The target is phosphoglycolate phosphatase from Bacillota, an enzyme that removes phosphate from phosphoglycolate; the sequence used here may be only one domain of it.

Target sequence: MKFKAIVFDIDGCLIDSAPNLIKTLGRAILDTGGGNYGEESLRGALGLSAKAAAGLFDVPDWEQTHRKWCEYYEPLIPENKPFDGIIPLLKELKSRGYLLGVATSQDRWMTEVQFPSYPVAPYFDLIVCADDVNKPKPAGDPLLFCAERFGIRPSEILFIGDAPYDMQCAKAAGAMGALALWGTPNRDIPADYYPETPMDVLGILDEEVVSQKAKRKASKSKSDAVEKRRTERELSI

The starting binder is a 69-residue minibinder.

Starting binder sequence: MSEREKIIKEIIKAFEELEKTIDDPETKAMFERSFKAFKRLVKEADLKNDKAFDMLIRMARFLVYKFGQ

The site on the target is mostly greasy. W109, M110 and V113 lie on a helix, with I77 and several prolines around them, and S117, Y118 and P119 at one edge. Two acidic residues, E74 and E112, add negative charge. The starting binder meets this surface with its helices 2 and 3: M55, M59, F62 and L63 supply greasy contacts, while R58 pairs with the target's E74 and R40 with its E112.

Every structure here, and every gain or loss in binding, is a computer's prediction and not a laboratory measurement. Each variant is compared with the running best, which at first is the starting binder.

Q: M30 and S34 both sit on the binder's helix 2. What does the variant with M30Q and S34A do?

A: Predicted affinity hardly moves, and the running best stays as it is. M30 touches the target's S117, Y118 and P119; Q30 keeps only S117. S34 hydrogen-bonds to the backbone of V113 and S117, and A34 gives that up but still rests on S117. Perhaps alanine's small size lets it sit where serine did at little cost.

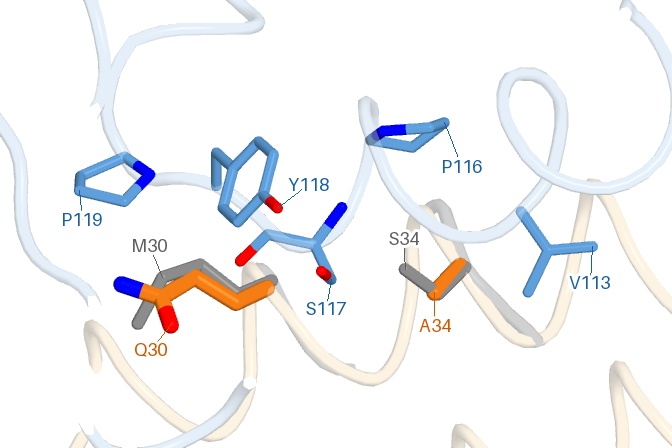
M30Q and S34A, with old side chains in gray and new ones in orange, beside the target's V113, P116, S117, Y118 and P119 in blue. Throughout, dashed lines are the polar contacts of just the one model drawn; a bond that most other predictions lack is treated as absent in the text.

Q: Keep M30Q, leave S34 alone, and add K66Y on helix 3. How does this variant compare?

A: It is a far poorer predicted binder and is dropped. K66 lies along the target's P78 and S117, but the model finds no pose for the variant that it trusts, so the new contacts can't be read. Tyrosine swaps a flexible, charged chain for a rigid ring, which may suit this spot badly. M30Q is present too, though it did little harm beside S34A.

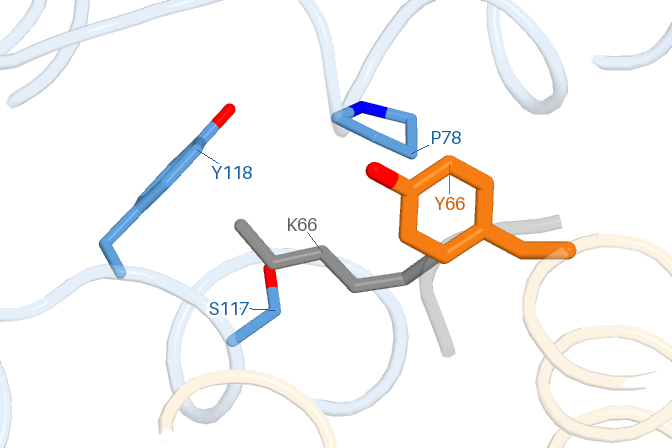
K66Y beside the target's P78, S117 and Y118.

Q: Now two helix 3 residues change together, R58A and F62Y. What follows?

A: The variant is much less likely to bind, by the model, and the running best stands. R58 forms a salt bridge with the target's E74 and touches M110; F62 reaches I77, V113, Q114 and S117. The variant has no reliable pose. Alanine carries no charge to answer E74, a likely part of the loss, but the mutations are not separated, so F62Y may share the blame.

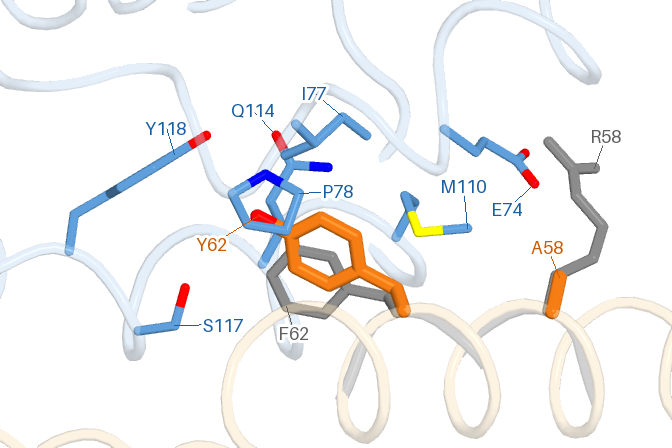
R58A and F62Y, laid onto the earlier design's pose, near the target's E74, I77, P78, M110, Q114, S117 and Y118.

Q: What if S34 becomes a large aromatic, S34Y, while M55 on helix 3 becomes isoleucine, M55I?

A: This pair is predicted to diminish binding severely, and it is not kept. S34 sits against V113 with hydrogen bonds to the target's backbone, and M55 lies on W109. No dependable pose remains to show what replaces them. Tyrosine is far bulkier than serine, so crowding at 34 is a fair guess, though M55I could contribute.

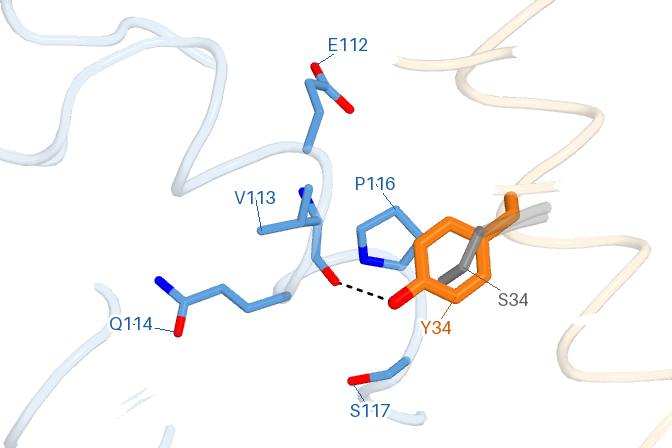
S34Y beside the target's E112, V113, Q114, P116 and S117.

Q: M30Q returns, this time with A37G, also on helix 2. Does the partner matter?

A: Predicted affinity rises by a large margin, and this variant becomes the running best. Q30 again keeps S117 while losing Y118 and P119, and position 37 makes only slight contact with E112 and V113 before and after. The visible gain is elsewhere: the binder's R61 now forms a salt bridge with the target's E74. That pairing of opposite charges may help, but neither mutation can be given the credit alone.

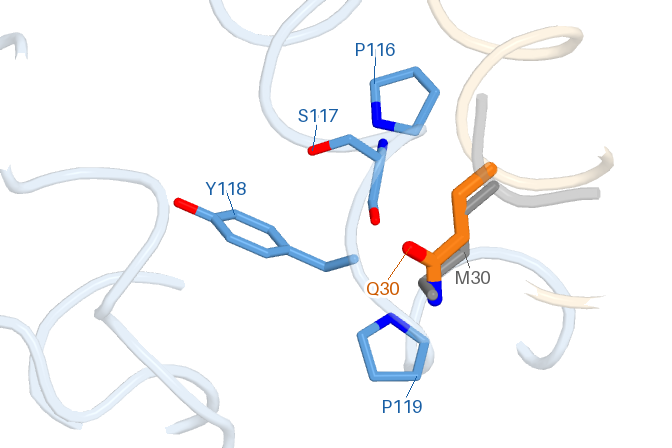
M30Q beside the target's P116, S117, Y118 and P119.

Q: From this new running best, what do R33H on helix 2 and A52V on helix 3 do?

A: Together they make a far poorer predicted binder, and both are discarded. R33 hydrogen-bonds to the backbone of the target's P116 and lies against P116 and P122; A52 only grazes W109. The variant's pose is too uncertain to read. Histidine is shorter than arginine and mostly uncharged, so it may not replace those contacts, but A52V is not cleared.

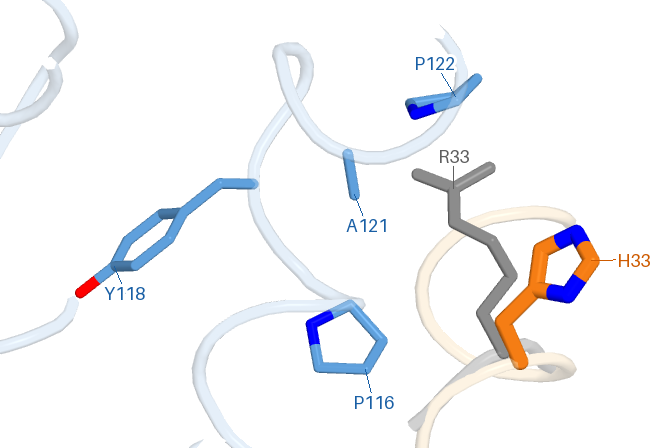
R33H, laid onto the earlier design's pose, near the target's P116, Y118, A121 and P122.

Q: Consider two gentler swaps on helix 3, R58K and K66Q. How does this variant fare?

A: Much worse: the model rates it far less likely to bind, and the running best is unchanged. R58 holds E74 through a salt bridge, while K66 touches P78 and S117 and hydrogen-bonds to the backbone of S117. Neither new contact can be trusted. K58 keeps the positive charge, whereas Q66 loses it and is shorter, so the hold on S117 may suffer; which mutation costs more is unknown.

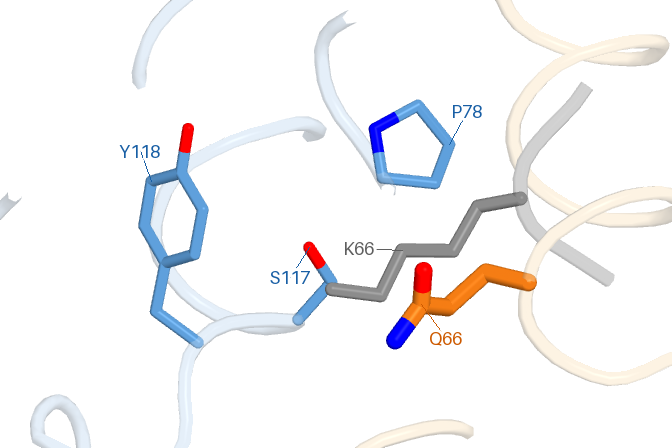
K66Q beside the target's P78, S117 and Y118.

Q: Back on helix 2, what happens with Q30K and R33Y?

A: Binding is predicted to drop sharply, and the variant goes no further. Q30 rests on S117, and R33 holds P116 and P122. Again no confident placement emerges. Tyrosine lacks arginine's charge and long flexible chain, a plausible reason for trouble at 33, but Q30K changes at the same time.

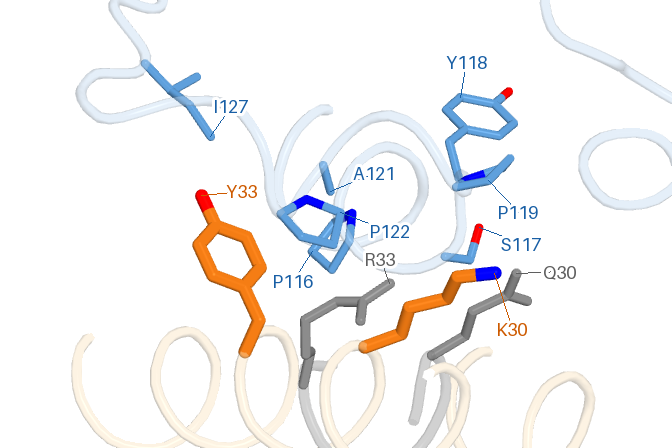
Q30K and R33Y near the target's P116, S117, Y118, P119, A121, P122 and I127.

Q: Suppose S34 takes a long greasy side chain, S34M, and M59 on helix 3 is trimmed to leucine, M59L. What then?

A: The result is a far poorer predicted binder, so neither mutation is carried forward. S34 contacts V113 and hydrogen-bonds to the backbone of V113 and S117, and M59 covers W109 and V113. The variant's own pose is unreliable. Methionine, like tyrosine, is much larger than serine, so a lack of room at 34 is again a reasonable suspicion, not yet separated from M59L.

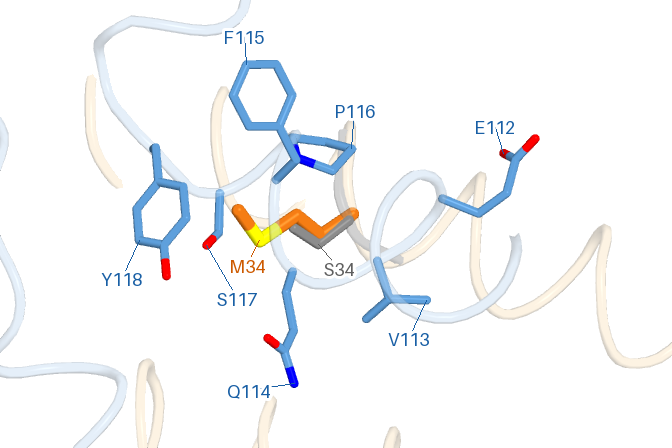
S34M, laid onto the earlier design's pose, near the target's E112, V113, Q114, F115, P116, S117 and Y118.

Q: S34A comes back, paired with M55K on helix 3. Better or worse?

A: Worse, by a clear but not extreme amount, and the running best holds. A34 loses the serine's hydrogen bonds yet still touches V113 and S117. M55 leaves more of a gap: it lies on W109, while K55 has only faint contact with the target's D107. A charged lysine is probably a poor substitute for a greasy side chain beside tryptophan.

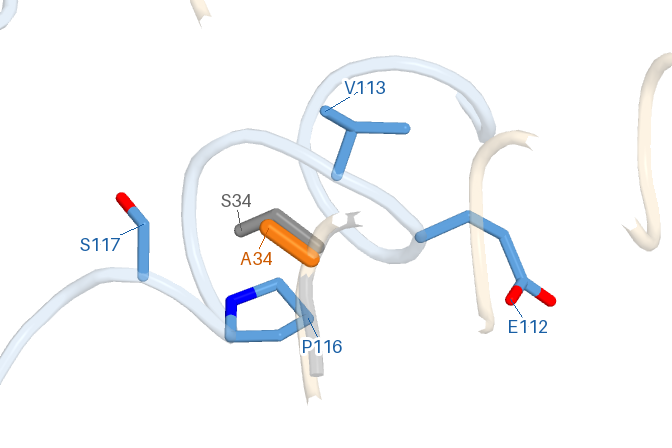
S34A beside the target's E112, V113, P116 and S117.

Q: And S34A together with M59L?

A: This variant is a better predicted binder and becomes the running best. A34 touches V113 and S117 without the old hydrogen bonds, and L59 keeps M59's contacts with W109 and V113. Since leucine is also greasy, it may fill the same role. M59L now appears in a gain, which shifts suspicion for the earlier loss towards S34M.

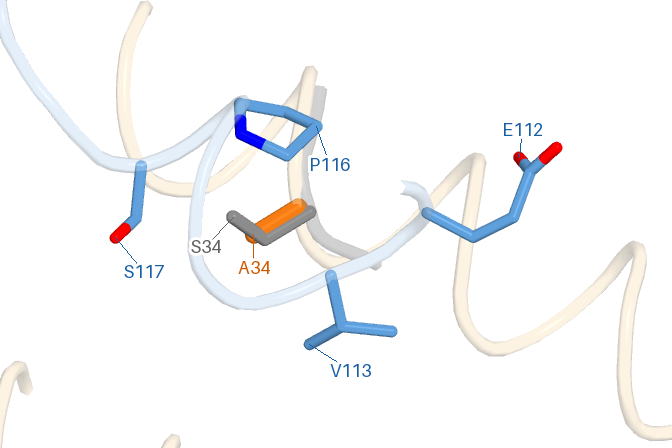
S34A, here paired with M59L, beside the target's E112, V113, P116 and S117.

Q: Helix 3 changes twice more, with A52D and L59I. What does the model say?

A: Predicted affinity falls steeply, and the variant is rejected. Oddly, the contacts look the same: D52 still touches W109, and I59 still meets W109 and V113. They don't explain the drop. Isoleucine branches closer to the backbone than leucine, so it may fit less well, while D52 adds a negative charge; either could matter.

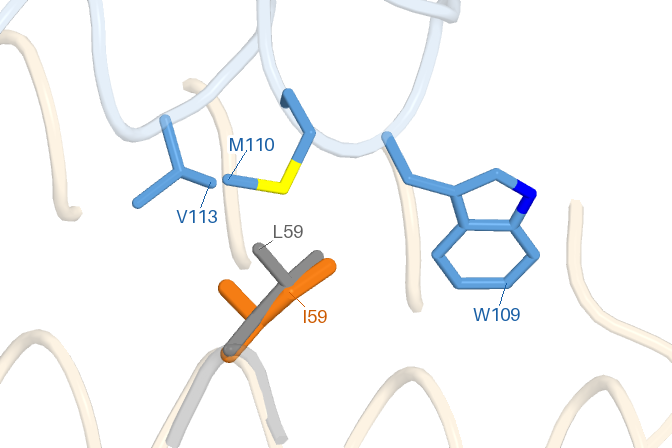
L59I beside the target's W109, M110 and V113.

Q: L59I is tried again, now with A45G in a loop that has no steady contact with the target. Does the new partner change the answer?

A: No, the variant is again far less likely to bind, by the model, and is set aside. I59 keeps W109 and V113, and K66 even gains hydrogen bonds to S117, but A52 loses its contact with W109. With L59I common to both losses, its branched shape is the likelier problem, though A45G might also disturb the loop.

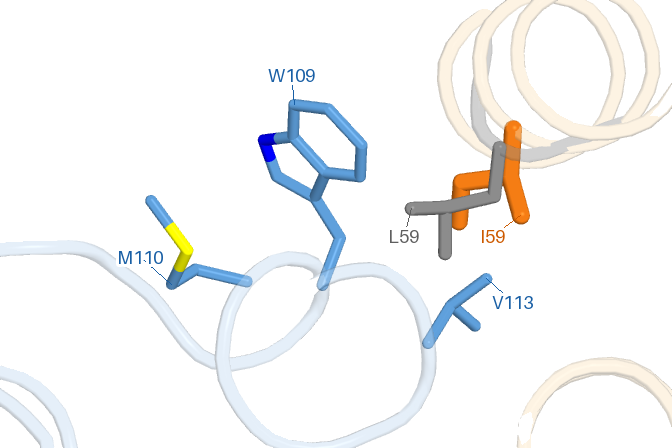
L59I, here paired with A45G, beside the target's W109, M110 and V113.

Q: What do A52N and Y65R, both on helix 3, bring?

A: They are predicted to boost binding, and the variant is the new running best. N52 keeps the touch on W109, R65 keeps P75, and M55 also reaches M110. R65 places positive charge in the neighborhood of the acidic E74, which may help, although no salt bridge between them appears. The two mutations share the credit.

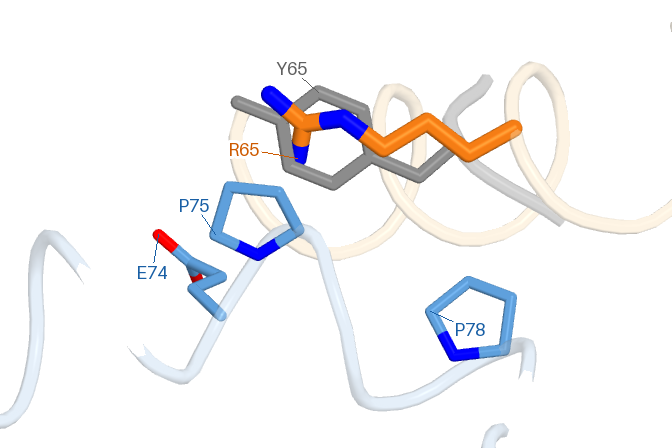
Y65R beside the target's E74, P75 and P78.

Q: Finally, on helix 2, what about two large aromatics, R33W and G37Y?

A: The variant is a far poorer predicted binder, and the running best survives. W33 loses the backbone hydrogen bonds to P116 and Y118 but touches P116, A121 and P122; Y37 gains a hydrogen bond to E112. The whole pose shifts, however, and A34 loses V113 and S117. Two bulky rings may push the helix out of place, so new contacts don't make up for the old arrangement.

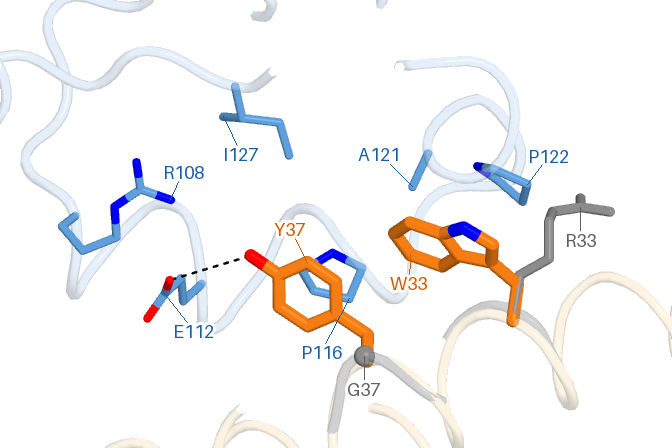
R33W and G37Y, with the old binder laid onto the new pose, near the target's R108, E112, P116, A121, P122 and I127.

The overall best is therefore the variant that brought in A52N and Y65R. It carries M30Q, S34A, A37G, A52N, M59L and Y65R, and is predicted to bind far better than the starting binder.

Final binder sequence: MSEREKIIKEIIKAFEELEKTIDDPETKAQFERAFKGFKRLVKEADLKNDKNFDMLIRLARFLVRKFGQ

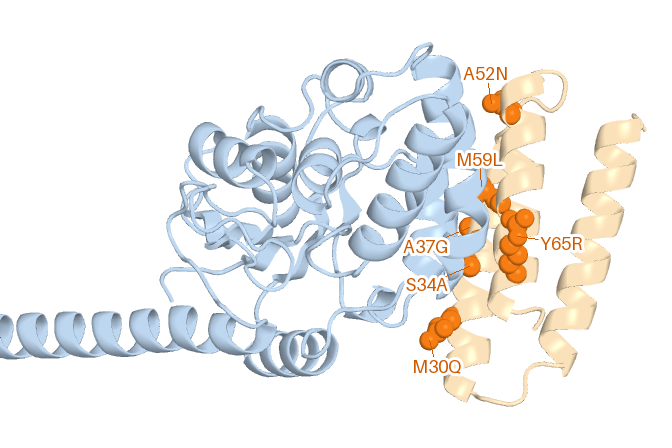
The whole final complex, with the target in pale blue, the binder in pale orange and the side chains that differ from the start as orange spheres.

Q: So what does this target want from a binder?

A: The predictions favor a greasy core on helix 3: M55, L59, F62 and L63 against W109, M110, V113 and I77. At 59, leucine does well and isoleucine does not; at 55, lysine looks poor. Around that core they favor positive charge. R58 answers E74, R40 answers E112 (never varied here), and R33 and K66 hold the S117 edge and its prolines. Every replacement tried at 33, 58 or 66 comes with a large predicted loss, though always beside a second mutation.

Where helix 2 meets V113 and S117, position 34 seems to want something small: alanine is tolerated, while variants with tyrosine or methionine fail. Glutamine at 30 and glycine at 37 belong to the largest gain, but their shares are unknown. So are those of N52 and R65. The model's warnings are against bulk at 34, against giving up the arginines or K66, and against judging a variant by its contact list alone.